The target is a bacterial Fe2OG dioxygenase domain-containing protein.

Target sequence: MQDLFAPADGFQTLTMDGADVALLARLDLGRPDAEVLAELIAEVPWRAERIVVFGREVAQPRLSAWYGDADAAYTYSGLHLRPRPWTPLLADLKQRVERASGAEFNSVLLNYYRDHRDGMGFHADDEPELGPAPTIASLSLGERRVFVMKRRLARGAAPSAVAPVRIPLDSGSLLLMRGQTQRHWLHGIAKLARPCGPRVNLTFRRILR

Starting minibinder sequence: MSFEELLEAVKKYLKKFNIYYEEEELYEVVKKAYEKYLKNGGKESDEELIYNALKKFLKKYGWEA

This is the structural model for those sequences.
Amino acid sequence: MQDLFAPADGFQTLTMDGADVALLARLDLGRPDAEVLAELIAEVPWRAERIVVFGREVAQPRLSAWYGDADAAYTYSGLHLRPRPWTPLLADLKQRVERASGAEFNSVLLNYYRDHRDGMGFHADDEPELGPAPTIASLSLGERRVFVMKRRLARGAAPSAVAPVRIPLDSGSLLLMRGQTQRHWLHGIAKLARPCGPRVNLTFRRILR
Amino acid sequence: MSFEELLEAVKKYLKKFNIYYEEEELYEVVKKAYEKYLKNGGKESDEELIYNALKKFLKKYGWEA
């Protein structure tokens, strides 16, 4: 008797020391990616997050919005934050991502990169509210952008011989980061020198409690 | 303020906002801001100098003021 389950999840595991990172080239959204992208751009109440230093504002180089279950709250820079309620579209995308990844999520952070001038600096998703080994699922729509991961250095350590990993994220791709990835690796999206089209990223996370 | 004080103040704000930095990269950005401050006759207040150095670093990573 042949086992008819295939490893048909379609994820390709990346070789990265101290990480569990896998890429699905294309998630079935049940609709054209371009329609989902256009709907998100048009309907999400996008904002540039700002920090304030000596009464002066500095804006993140992207627009964002945060959705999730009502109890998926956490503190950021002394602010107690609460997500917007799921929309029908975002709930559908959540279910598709959960089926593909085998994980459950209670929040999604949306990032809108309008053009080549938008990006995201190196960071890890290592907030205490995510727990010690968070599963993070990142769905990309629109313009291809390169997701760069680099090894975190221990304080005082010699420069790492481990080269950064560059992961092209095409429309419809789903990146899954698990295990100790956020402990050992940083990630970011560099600004581009040449014009490009828009991209929306959906980062699904499980906020504990 | 001294260069060392400026560097520590900038680090304090980056940590407060949970913004990653490499030590050597931050050093060079703050050094350039301090050199400009000295070239301008050292006229900026401490707050202005800290803000300008922090902004210079953040703009390198795409933030907008």

The structures and binding effects here are model predictions, so experiments might show something different.

## Trial 1: F17M/W63I

Problem: The binder's Phe17 rests on target Ile51 and Val53, while its loop residue Trp63 covers target Ile51 and Val58 through Pro61. What happens when F17M/W63I makes both aliphatic?

Solution: Predicted affinity falls, and the starting sequence remains the working design. The variant cannot be placed reliably on the target. Losing broad ring surfaces may be the cause, though neither edit can be blamed alone.

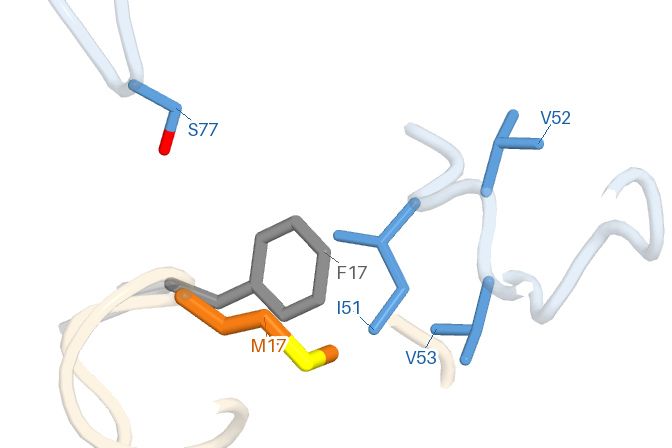
F17M overlaid on the earlier pose near target Ile51 and Val53, with the old side chain gray, the new one orange and target residues blue. Only one of the repeated predictions is pictured each time, with dashes for its possible hydrogen bonds; the text counts only contacts that most of the models share.

## Trial 2: Y13Q/Y51F

Problem: Tyr13 in binder helix 1 touches target Val53 and Phe54, and Tyr51 in binder helix 3 touches target Val53 and Arg56. How does Y13Q/Y51F fare?

Solution: The pair is predicted to be beneficial and joins the working design. Gln13 keeps only target Val53, while Phe51 retains its partners and adds target Val58, which binder Leu58 now also meets. Shedding the hydroxyl may let the ring settle between the nonpolar valines, although Gln13 could contribute too.

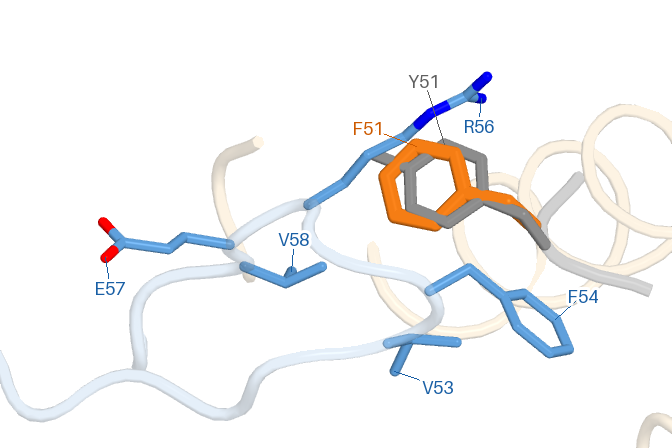
Y51F beside target Val53, Arg56 and Val58.

## Trial 3: E64S

Problem: Glu64, in the binder's tail, forms a backbone-to-backbone hydrogen bond with target Ala59. Does E64S matter?

Solution: Predicted affinity rises, so Ser64 is carried forward. Serine makes the same bond, and the contacts do not explain the gain.

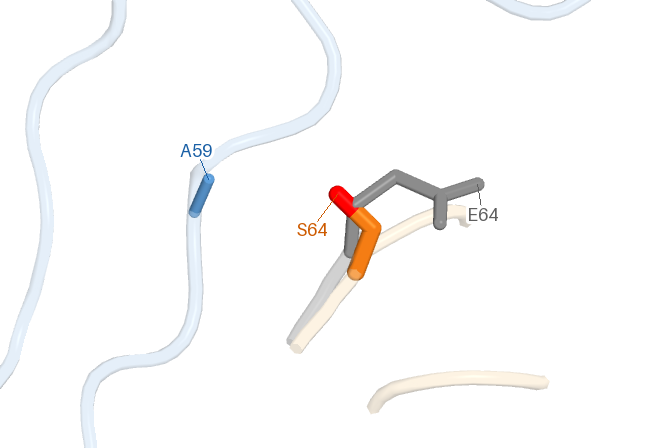
E64S next to target Ala59.

## Trial 4: V29I/K43I

Problem: Binder Val29, in helix 2, and Lys43, in a loop, have no lasting contact with the target. What does V29I/K43I do?

Solution: It is predicted to be harmful and is dropped. Neither isoleucine engages the target, so the cause is unclear and may lie in the binder's own fold.

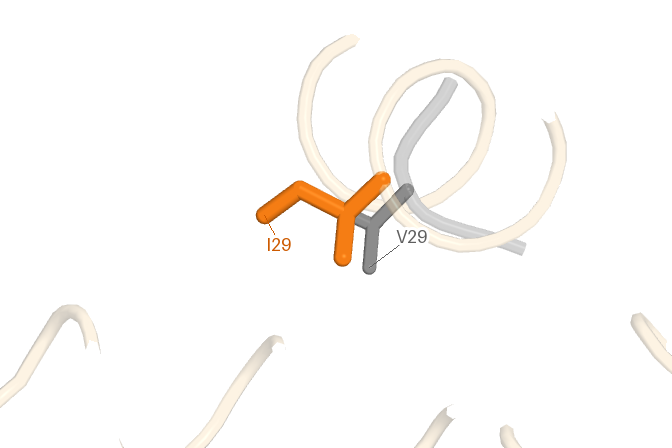
V29I, with no target residue close enough to draw.

## Trial 5: K16F/F17I

Problem: In binder helix 1, Lys16 grazes target Ser77, and Phe17 lies against target Ile51 and Val53. What follows when K16F/F17I moves the ring one position earlier?

Solution: Predicted affinity falls sharply, and the working design stands. No dependable bound arrangement emerges. A branched isoleucine may substitute poorly for a flat ring, but Phe16 could also be responsible.

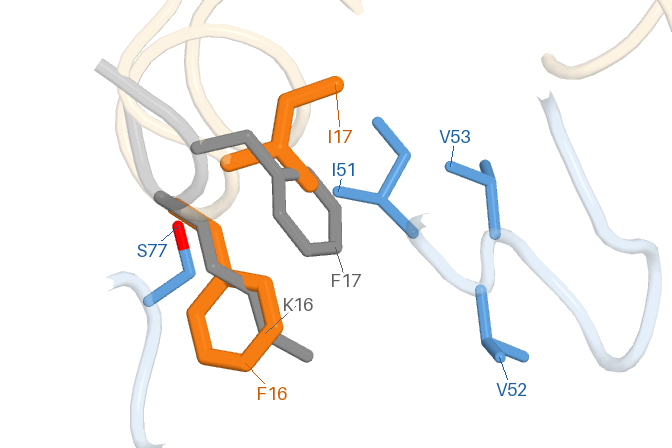
K16F/F17I near target Ile51, Val53 and Ser77.

## Trial 6: E22R/L54M

Problem: The binder's loop residue Glu22 forms a salt bridge with target Lys150, and its helix 3 residue Leu54 contacts target Val53. What is the effect of E22R/L54M?

Solution: The pair is predicted to be strongly deleterious and is discarded. The binder's placement becomes uncertain. Arginine would plausibly repel target Lys150, and a flexible methionine may fit the valine less snugly.

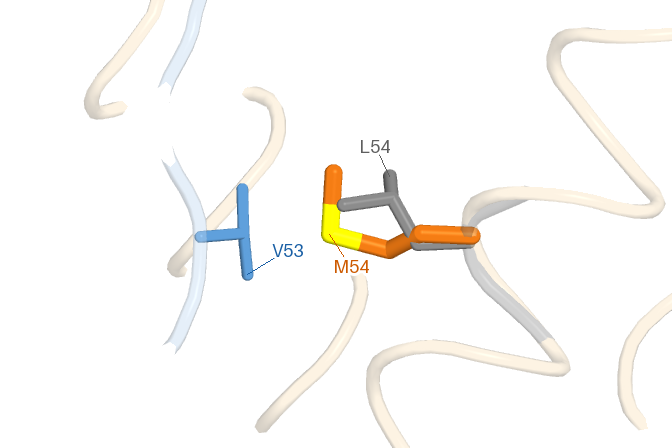
L54M overlaid on the earlier pose beside target Val53.

## Trial 7: K55L/A65E

Problem: Lys55 in binder helix 3 has no regular target partner, and the binder's terminal Ala65 only brushes target Glu57 and Val58. How does K55L/A65E compare with the working design?

Solution: It is predicted to be helpful, and both edits are kept. Leu55 packs against target Val58, and Glu65 forms a salt bridge with target Arg56. The wider hydrophobic contact, the charge pairing or both may account for the gain.

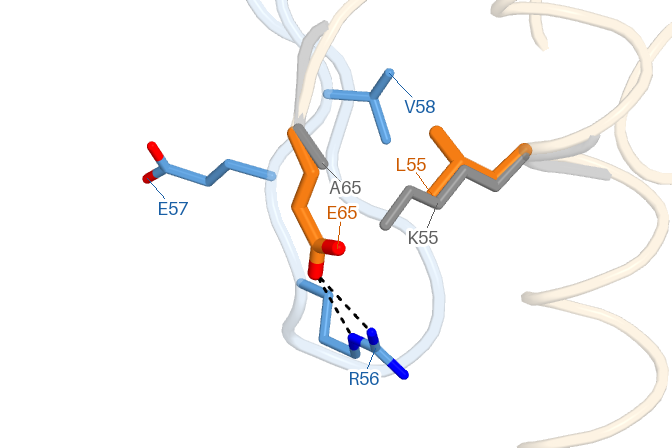
K55L/A65E alongside target Arg56, Glu57 and Val58.

## Trial 8: W63Y

Problem: Binder Trp63 spans target Ile51, Val58, Ala59, Gln60 and Pro61. What comes of W63Y, which exchanges one aromatic for another?

Solution: Predicted affinity falls, so tryptophan stays. Tyr63 still touches target Val58, Gln60 and Pro61 but loses Ile51 and Ala59. A single ring seems too small to cover this surface.

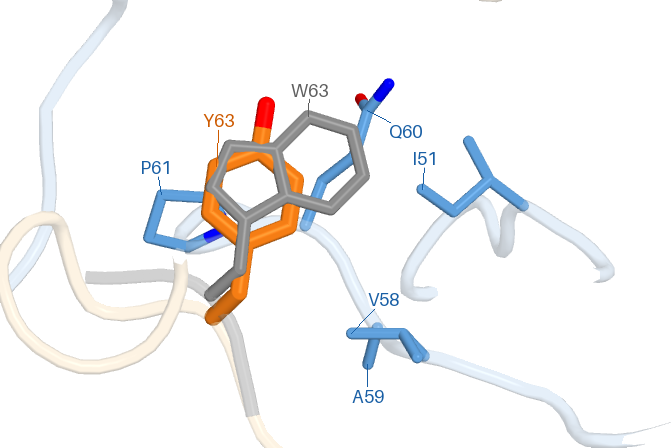
W63Y with target Ile51 and Val58 through Pro61.

## Trial 9: E47K/G62R

Problem: Glu47 in binder helix 3 leans on target Phe54, and the binder's loop residue Gly62 skims target Pro61. What happens with E47K/G62R?

Solution: The edits are predicted to be very harmful and are not kept. Lys47 still meets target Phe54, and Arg62 only grazes target Gln60, but the binder shifts and its Gln13 leaves target Val53. The loop may need glycine's flexibility, or added positive charge may suit this partly basic site poorly.

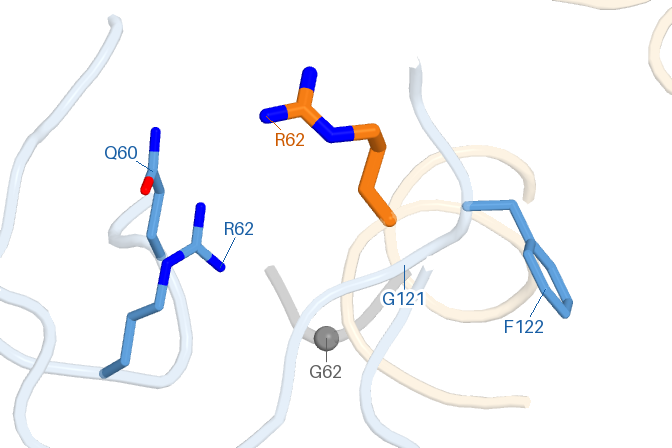
G62R near target Gln60, Arg62 and Phe122, with the old binder overlaid on the new pose.

## Trial 10: F51I/E65K

Problem: Binder Phe51 contacts target Val53, Arg56 and Val58, and binder Glu65 pairs with that same arginine. Where does F51I/E65K lead?

Solution: Predicted affinity falls steeply, leaving the working design unchanged. Ile51 misses target Val58, and Lys65 trades target Arg56 for a salt bridge with Glu127 and hydrogen bonds with Gln60 and Ala124. The binder moves, gaining other tail contacts but losing its hydrogen bonds to target Lys150 and Lys191. Charge reversal may redirect the tail, and the new contacts apparently cannot replace the old.

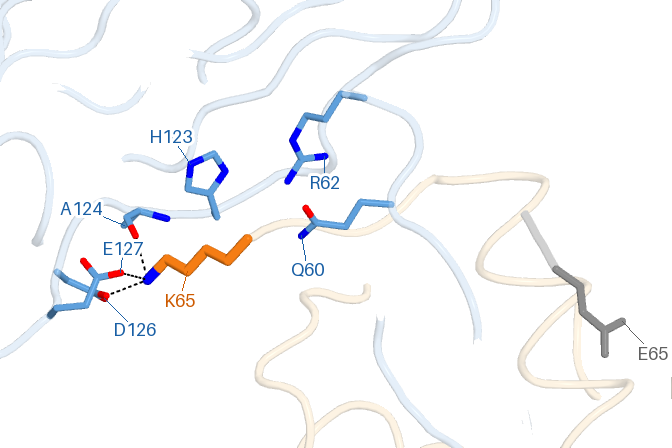
E65K near target Gln60, Ala124 and Glu127, with the old binder overlaid on the new pose.

## Trial 11: E22Q/L55I

Problem: Binder Glu22 pairs with target Lys150, and binder Leu55 sits on target Val58. How does E22Q/L55I, which preserves side-chain size, fare?

Solution: It is predicted to be deleterious and is set aside. Ile55 keeps its contact, but Gln22 hardly reaches target Lys150. Binder Tyr20 loses its hydrogen bond to that lysine, and binder Gln13 leaves target Val53. The missing charge is a likely cause, though isoleucine also suits helices less well than leucine.

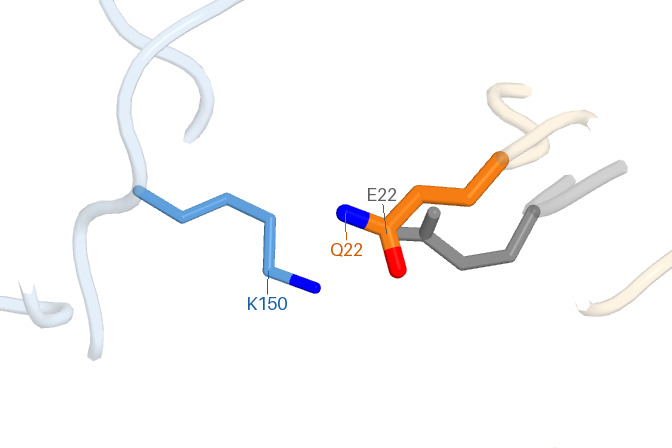
E22Q beside target Lys150.

## Trial 12: F17Y/Y61T

Problem: Binder Phe17 covers target Ile51 and Val53, while Tyr61 in binder helix 3 lightly touches target Pro61 and Lys191. What does F17Y/Y61T do?

Solution: Predicted affinity falls a long way, and neither edit is adopted. Tyr17 exchanges target Ile51 for Val52 and hydrogen-bonds to the backbone of target Phe54, while Thr61 brushes target Met120 and Gly121. The binder shifts, and its Phe51 leaves target Val58 for Phe54. The new hydroxyl may pull it out of register, but Thr61 could share the blame.

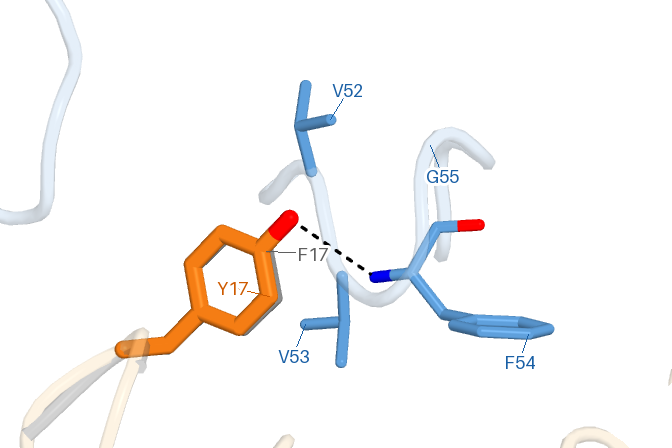
F17Y near target Val52, Val53 and Phe54, with the old binder overlaid on the new pose.

## Trial 13: K12R/F17H

Problem: In binder helix 1, Lys12 makes no sustained target contact, whereas Phe17 meets target Ile51 and Val53. What is the result of K12R/F17H?

Solution: The pair is predicted to be neutral, and the working design is retained. Arg12 finds no partner, and His17 keeps only target Ile51. Its flat ring may preserve enough of the packing.

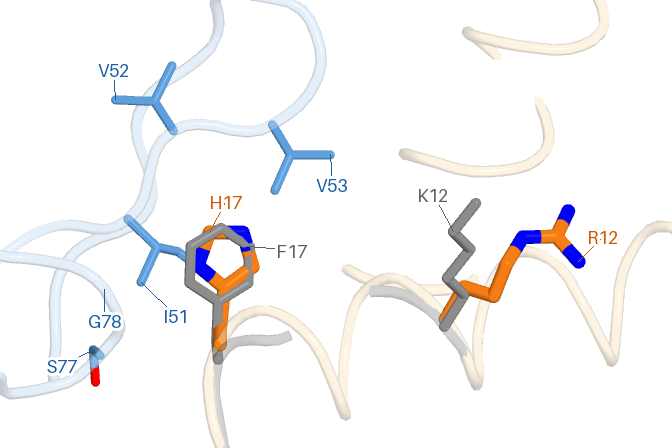
K12R/F17H with target Ile51, Val53 and Ser77.

## Trial 14: K15R

Problem: Binder Lys15, also in helix 1, has no consistent target partner. Does K15R change anything?

Solution: The edit is predicted to be harmless but is not carried forward. Arg15 likewise stays unengaged, and keeping the charge probably disturbs little.

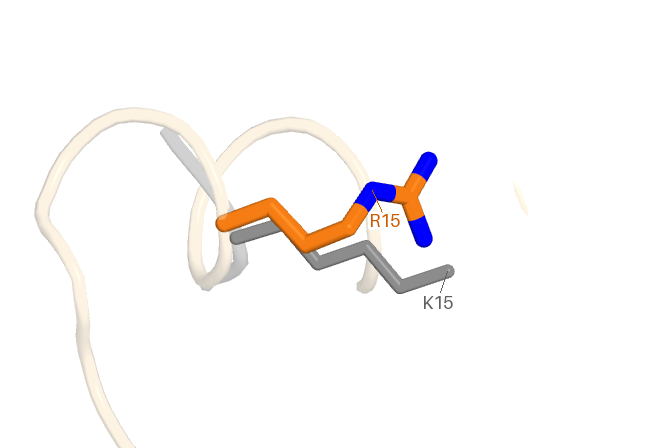
K15R, with no target residue near enough to show.

## Trial 15: F17H

Problem: Binder Phe17 still lies on target Ile51 and Val53. What does F17H do alone?

Solution: Predicted affinity is about unchanged, so Phe17 stays. His17 again touches just target Ile51, suggesting that a compact ring suffices without help from Arg12.

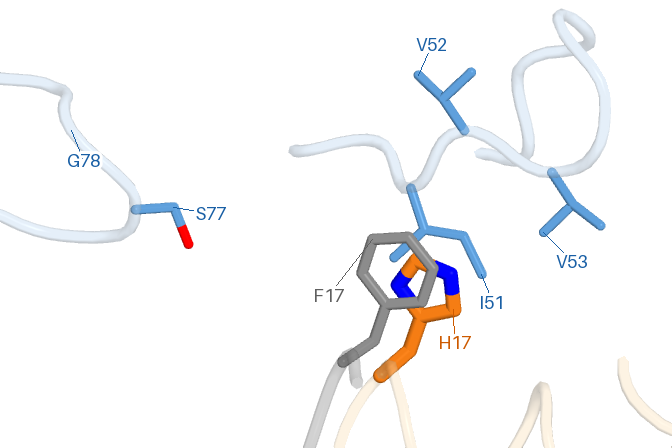
F17H near target Ile51 and Val53.

## The final design

The best design carries Y13Q/Y51F/K55L/E64S/A65E. Its predicted affinity is far above that of the start, and its interface is modelled with confidence.

Final sequence: MSFEELLEAVKKQLKKFNIYYEEEELYEVVKKAYEKYLKNGGKESDEELIFNALLKFLKKYGWSE

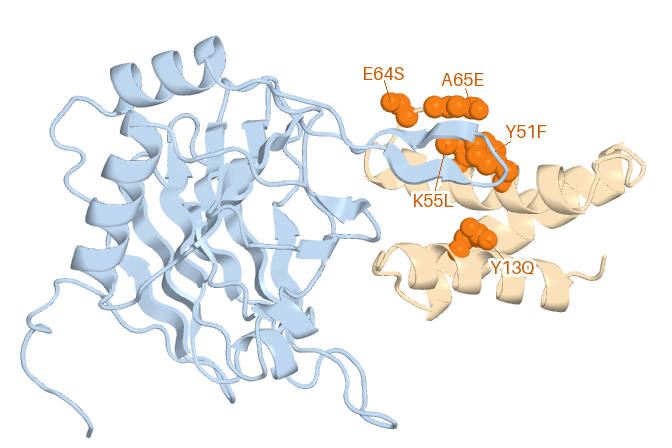
The final complex, with the target pale blue, the binder pale orange and side chains that differ from the start as orange spheres.

The predictions favor broad nonpolar coverage of target Ile51, Val53, Phe54 and Val58. On the binder, that means phenylalanine or histidine at 17, phenylalanine at 51, aliphatic side chains at Ile50, Leu54 and Leu55, and the large ring of Trp63. Serine is preferred to glutamate at binder position 64, whose backbone pairs with target Ala59.

Around this core, they favor acids at binder positions 22 and 65, facing target Lys150 and Arg56, with binder Tyr20 lying on target Phe122 and Leu186 and hydrogen-bonding to Lys150. They disfavor shrinking Trp63. Judging from paired edits only, they also disfavor removing or reversing those negative charges, placing an aliphatic residue or tyrosine at 17, and adding positive charge at 47 and 62.